The target is a carrier domain-containing protein from Bacillota.

Target sequence: MTDVKDFVYETVAKAFGIPVAKVNDQLNLLADLDAKSTNYFPIINDIDDEYDLDLQYQEFRTRCTTVGDIIKLVEEEI

The binder, a 93-residue minibinder, starts as: SMVDVQAVLNRAEIILKKASRGGYSGIEEKDAEESFDLIVKALKQLIKLGVDPEKQDILKDFGFSMLLVLLQVAPEKKEAIEKKREEKIKLIQ

The predicted pose of the binder on its target:
């Protein structure tokens, strides 16, 4: 069982090409990382594959302002 | 004429999700091109009406991503695709 926080941190770090040490719950995907669909889809795909989910892009985009929001969404769906 | 913005978003998401997994062989050029044209129409519609700023942002992003798909699936049309990119940049501004 992979801790959701640890998995999300590594997935976000990979999607944006930043060290995982720079990832925290308050990191804002749009404002801090300039997230685009080219960053969002790899994150969604990795989460879907790890946890056998079917996350929807618009719901993900709407609900997940920060990395902490991603963790909460995933914890809610598993 | 008015487009169904949600249908445009849903259709584009299917193509972009497939592309993000490297499944370009399953994406036909005509489908990506039609999707791009619909994205631009939907974006113009929302801008004109002054509504749904989050959907406007998603449509702008999806439009750019769809052009990247087109460059991958139809590289011989690079010049035409780059012209569409320039037109989209003007729309975003």
């Amino acid at each position: 069982m992979t801790d959701v926080k640890d998995f999300v941190y590594e997935t976000v770090a990979k999607a944006f090409g930043i060290p995982v040490a720079k990832v925290n719950d308050q990191l804002n995907l749009l404002a801090d990382l300039d997230a685009k669909s080219t960053n969002y889809f790899p994150i969604i795909n990795d989460i879907d594959d790890e946890y056998d989910l079917d996350l929807q892009y618009q719901e993900f985009r709407t609900r997940c302002t920060t990395v902490g929001d991603i963790i909460k969404l995933v914890e809610e769906e598993i | 004429s008015m487009v169904d913005v949600q249908a445009v978003l849903n259709r584009a998401e299917i193509i972009l999700k497939k592309a993000s997994r490297g499944g370009y062989s399953g994406i036909e050029e005509k489908d990506a091109e039609e999707s791009f044209d619909l994205i631009v129409k939907a974006l113009k519609q929302l801008i004109k009406l002054g509504v749904d700023p989050e959907k406007q942002d998603i449509l702008k992003d999806f439009g750019f991503s769809m052009l990247l798909v087109l460059l991958q699936v139809a590289p011989e049309k690079k010049e035409a695709i780059e012209k569409k990119r320039e037109e989209k940049i003007k729309l975003i501004q």

The site is mostly helical. On the target, aromatic Phe41 and Tyr57 lie among polar residues such as Ser37, Asn45 and Gln58 and charged ones such as Asp48, Asp49 and Arg61. The binder meets them with its first and third helices.

All structures and outcomes here are computed, not measured, with each effect obtained by comparing how predicted interfaces score. Replacements are always in the binder, and each mutant is built on and compared with the baseline, the best design so far.

Problem: In the starting design, Leu9 lies against target Gln58, Glu13 touches target Phe41 and Tyr57 and hydrogen-bonds to the latter's backbone, and Ile58 touches target Tyr57 and Arg61. What does Leu9→Trp/Glu13→Gln/Ile58→Leu do?

Solution: The mutant scores far below the baseline and is dropped. Gln13 keeps the backbone bond, but Trp9 shifts to target Tyr57, Leu58 trades that ring for target Gln58, and binder Gln6 loses its bond to Gln58. The reshuffled packing may fit poorly, though no single replacement can be blamed.

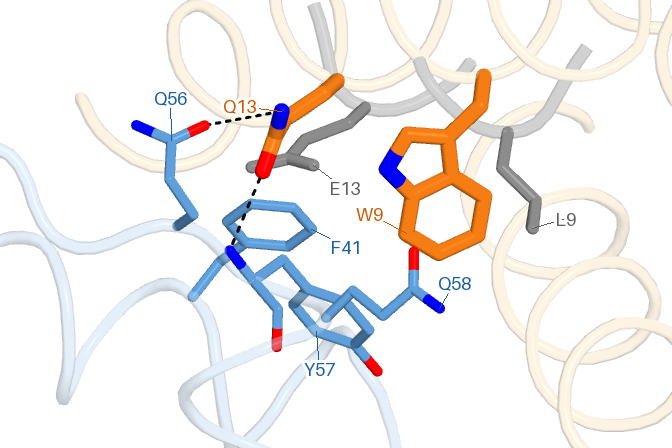
Glu13→Gln and Leu9→Trp near target Phe41, Tyr57 and Gln58, with old side chains gray, new ones orange and target residues blue. Each close-up shows one of several predicted models, with close polar atoms joined by dashes; the text counts only contacts that most of the models share.

Problem: Ser20, on the first helix, touches target Phe41 and hydrogen-bonds to target Asn45. How does Ser20→Leu fare?

Solution: It is predicted to bind better and becomes the baseline. Leu20 gives up the bond but stays on Phe41, while binder Lys17 gains contacts with Asn45 and a salt bridge to target Asp54. A nonpolar side chain probably suits the ring, and the added lysine contacts may help.

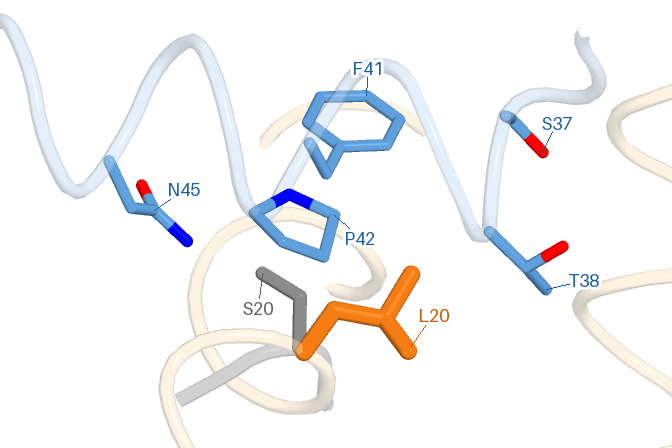
Ser20→Leu beside target Phe41, Pro42 and Asn45.

Problem: Leu16, a turn earlier, also rests on target Phe41. What follows from Leu16→Lys?

Solution: Predicted binding is far worse, so leucine stays. The model cannot place this binder reliably, leaving no contacts to read. Burying a charge against the ring is the likely cost.

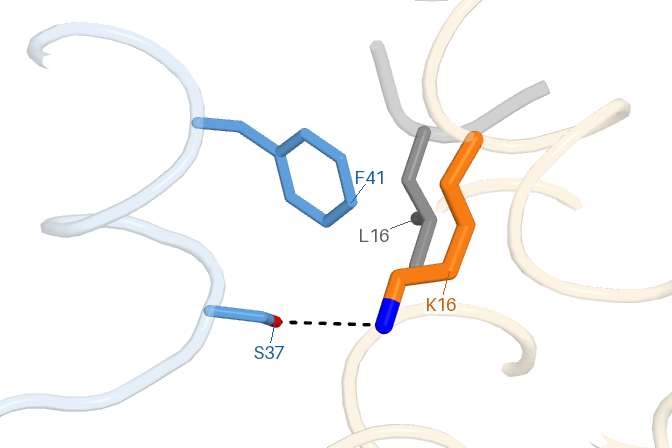
Leu16→Lys near target Ser37 and Phe41.

Problem: At the start, Gln6 hydrogen-bonds to target Gln58 and Leu9 leans on it, and Leu20 now touches target Phe41. What about Gln6→Lys/Leu9→Met/Leu20→Met?

Solution: This combination scores below the baseline and is set aside. Lys6 finds no lasting partner, Met9 stays on Gln58, and Met20 spreads over target Thr38, Phe41 and Pro42. Broader contact does not guarantee a gain, but these replacements cannot be judged separately.

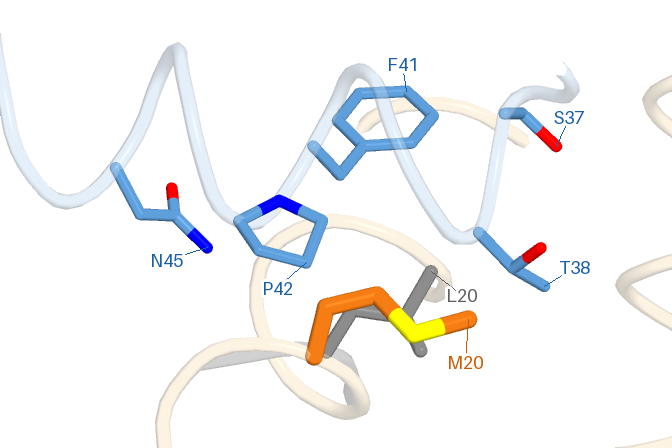
Leu20→Met beside target Thr38, Phe41 and Pro42.

Problem: Lys17 lies along target Phe41 and Asn45, forms salt bridges with target Asp48 and Asp54, and hydrogen-bonds to the target's Leu55 backbone. What is the effect of Lys17→Val?

Solution: The score falls far below the baseline, and lysine is retained. No dependable binding arrangement emerges. Valine is short and uncharged, so it presumably cannot stand in for a chain that covers a ring and carries a positive tip to an acidic patch.

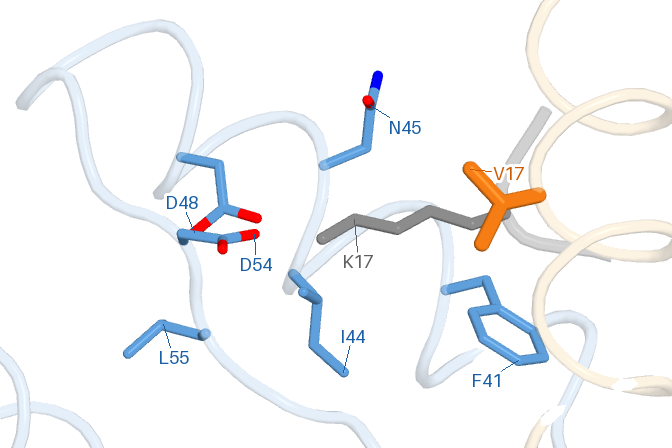
Lys17→Val near target Phe41, Asp48, Asp54 and Leu55.

Problem: Glu13, on the first helix, contacts target Phe41 and Tyr57 and bonds to the Tyr57 backbone. How does Glu13→Val compare?

Solution: The mutant is predicted to bind worse and is not kept. Val13 touches both rings but cannot make the bond. Binder Lys17 also lets go of the target's Leu55 backbone, and binder Ile58 leaves Tyr57. Valine may be too small to make up for these losses.

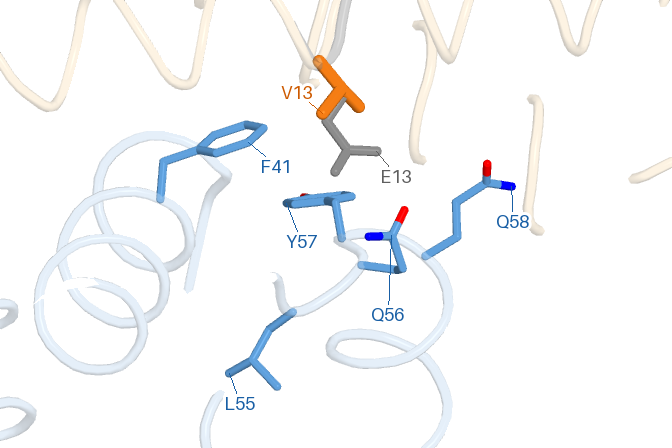
Glu13→Val beside target Phe41 and Tyr57.

Problem: With the same glutamate and the same partners, what does Glu13→Ile give?

Solution: It scores about level with the baseline, which keeps Glu13. Isoleucine makes and loses the same contacts as valine, so these do not explain the difference. Its extra carbon may cover the rings well enough to offset the missing bond.

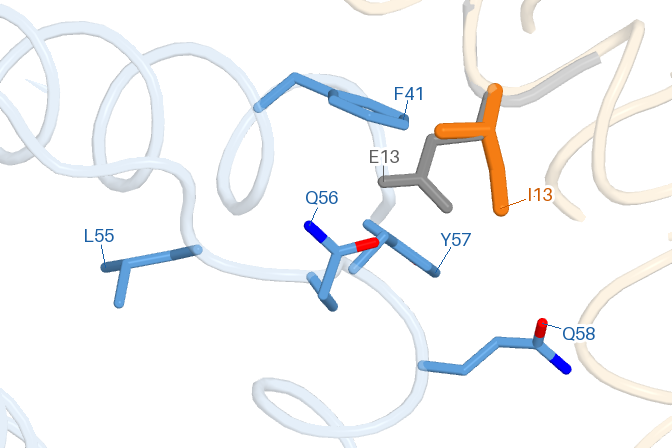
Glu13→Ile beside target Phe41 and Tyr57.

Problem: Ser65, on the third helix, hydrogen-bonds to target Ser37. What happens with Ser65→Thr?

Solution: The mutant scores above the baseline and takes its place. Thr65 keeps the bond and adds contact with target Thr38, probably through its extra methyl group. Elsewhere, binder Glu13 picks up target Gln56, while binder Lys17 stops packing against target Asn45 and binder Glu54 loses its bond to target Thr62.

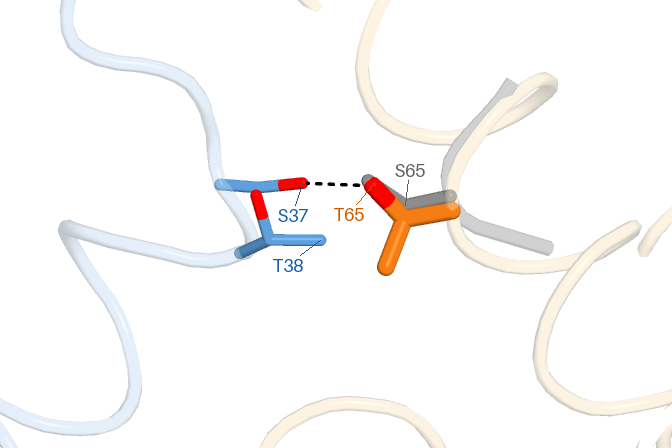
Ser65→Thr beside target Ser37 and Thr38.

Problem: Leu16 still sits against target Phe41. What comes of Leu16→Phe?

Solution: This mutant is predicted to bind far worse, and the baseline stands. Phe16 touches Phe41 and binder Leu20 reaches target Pro42, but binder Lys17 loses its salt bridge to target Asp48 and binder Glu13 leaves target Gln56. The bulkier ring may nudge the helix out of place. Given the lysine result too, this position seems to need both nonpolar character and the right shape.

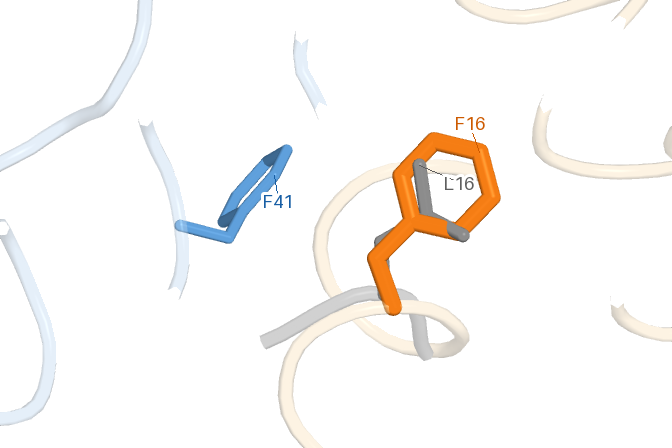
Leu16→Phe beside target Phe41.

Problem: Glu54, on the third helix, now has no consistent contact with the target. What does Glu54→Phe bring?

Solution: It lands far below the baseline and is discarded. Phe54 meets target Arg61, while binder Thr65 slips off target Thr38. Removing a negative charge near an arginine may be costly, though the contacts hardly account for so large a drop.

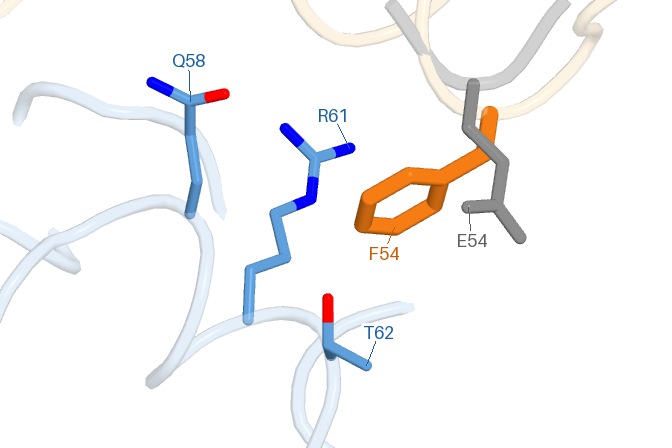
Glu54→Phe near target Gln58, Arg61 and Thr62.

Problem: Val73, farther along the third helix, has no regular partner on the target. How does Val73→Ile turn out?

Solution: Predicted binding is essentially unchanged, and valine remains. Ile73 also stays clear of the target, which probably explains the indifference.

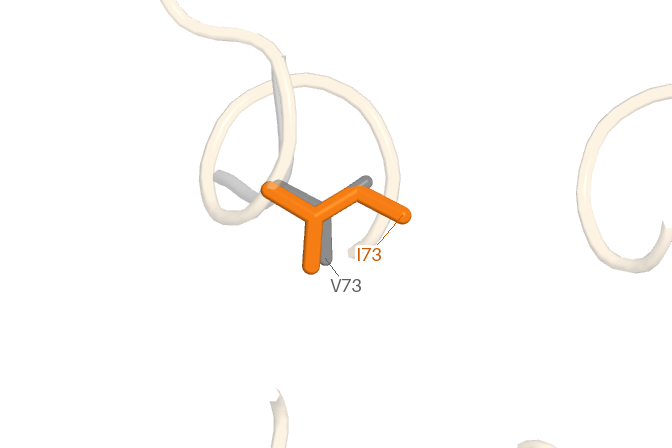
Val73→Ile, with no target residue near enough to draw.

Problem: Glu13 touches target Phe41, Gln56 and Tyr57, and Leu20 touches Phe41. Asp61, on the third helix, contacts target Lys36, hydrogen-bonds to target Ser37 and forms a salt bridge with target Arg61. What results from Glu13→Asn/Leu20→Glu/Asp61→Leu?

Solution: Far worse binding is predicted, so none is adopted. The binder's placement becomes uncertain. Shortening residue 13, putting a charge beside Phe41 and removing the aspartate's polar bonds could each contribute.

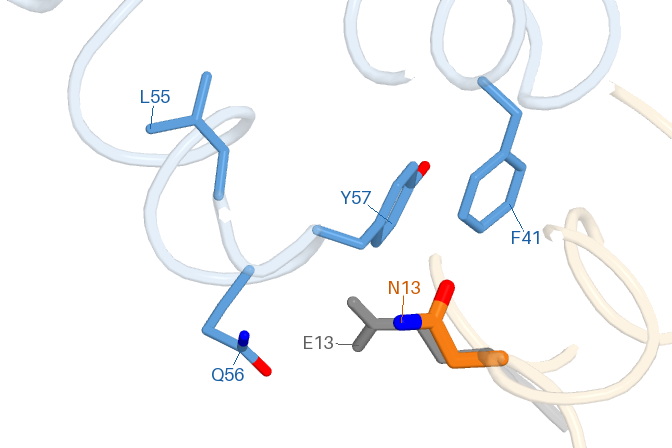
Glu13→Asn, laid onto the baseline's pose, near target Phe41, Gln56 and Tyr57.

Problem: Phe62, on the third helix, nestles against target Ser37, Phe41 and Tyr57. Where does Phe62→Leu land?

Solution: It scores below the baseline, so phenylalanine stays. Leu62 still reaches both rings but not Ser37, and binder Ile58 leaves Tyr57. Hydrogen bonds gained from binder Gln6 and Asn10 to target Gln58 do not compensate. Leucine probably offers the two rings less surface than an aromatic side chain does.

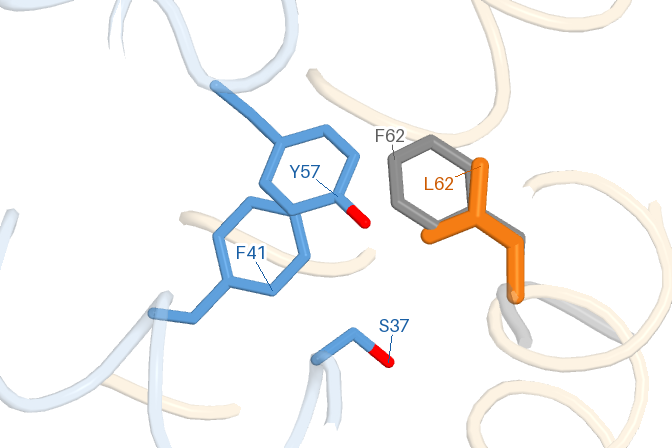
Phe62→Leu beside target Ser37, Phe41 and Tyr57.

Problem: Glu34, on the second helix, makes no sustained contact with the target. What is the result of Glu34→Ile?

Solution: The two designs score about the same, and the baseline is kept. Ile34 is likewise away from the interface, where losing a charge seems to matter little.

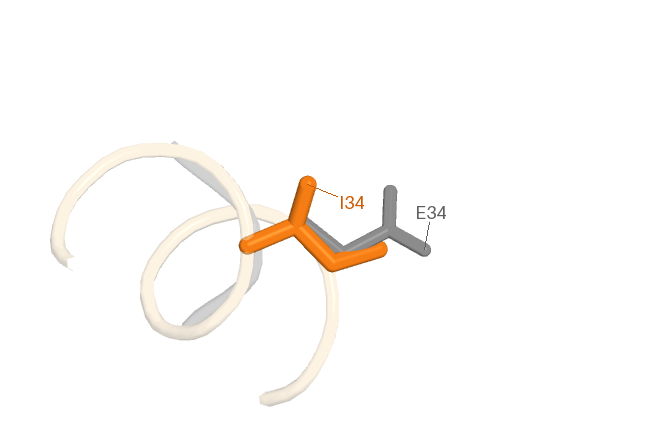
Glu34→Ile, with no target residue close enough to show.

Problem: Leu9 now only grazes target Gln58, Asp57 grazes target Arg61, and Glu13 retains its contacts with target Phe41, Gln56 and Tyr57. What does Leu9→Tyr/Glu13→Leu/Asp57→Glu do?

Solution: The mutant scores far below the baseline and goes no further. Tyr9 bonds to the Gln58 backbone, Leu13 touches both rings without a hydrogen bond, and Glu57 has no stable partner. Binder Glu54 regains target Thr62, but binder Lys17 loses target Asp54 and Leu55. That weakened lysine network may contribute, though the responsible replacement is unknown.

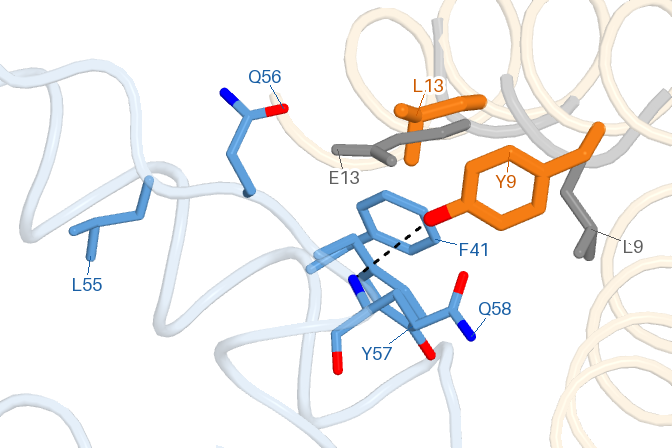
Glu13→Leu and Leu9→Tyr near target Phe41, Tyr57 and Gln58.

Problem: Leu20 touches target Phe41, Phe62 touches target Ser37, Phe41 and Tyr57, and Ile89, on the fourth helix, has no persistent target contact. How does Leu20→Ala/Phe62→Trp/Ile89→Glu fare?

Solution: It is predicted to bind better, and all three replacements are carried forward. Ala20 touches Phe41 and target Pro42, Trp62 covers both rings without Ser37, and Glu89 stays off the interface. Binder Gln6 bonds to target Gln58, while binder Glu13 leaves target Gln56. A broader ring at 62 and a smaller residue at 20 may fit well together, but their shares are unresolved.

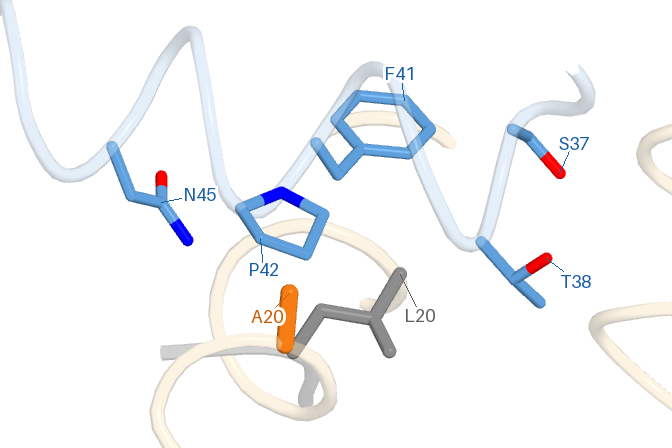
Leu20→Ala beside target Phe41 and Pro42.

This mutant is the best design overall. It differs from the start by Ser20→Ala/Phe62→Trp/Ser65→Thr/Ile89→Glu and scores far above it, with a confidently predicted interface.

Final sequence: SMVDVQAVLNRAEIILKKAARGGYSGIEEKDAEESFDLIVKALKQLIKLGVDPEKQDILKDWGFTMLLVLLQVAPEKKEAIEKKREEKEKLIQ

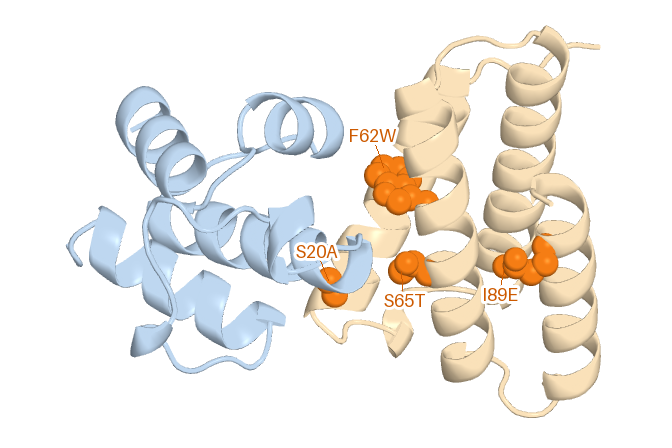
The whole final complex, with the target pale blue, the binder pale orange and side chains that differ from the start as orange spheres.

The predictions favor a close, largely nonpolar fit around target Phe41 and Tyr57. On the binder, that means leucine at 16, a nonpolar residue such as alanine or leucine at 20, and an aromatic ring at 62. Position 13 works with glutamate, which bonds to the target backbone, and about equally with isoleucine.

Around this core they favor binder Lys17 reaching target Asp48, and binder Thr65 both bonding to target Ser37 and touching target Thr38. Binder Arg21 pairs with target Asp49, and binder Asp61 with target Ser37, though neither is tested alone.

The predictions argue against lysine or phenylalanine at binder position 16, valine at 13 or 17, phenylalanine at 54 and leucine at 62. Large aromatics at 9 appear only in combinations that score far lower, so they remain suspect but unproven.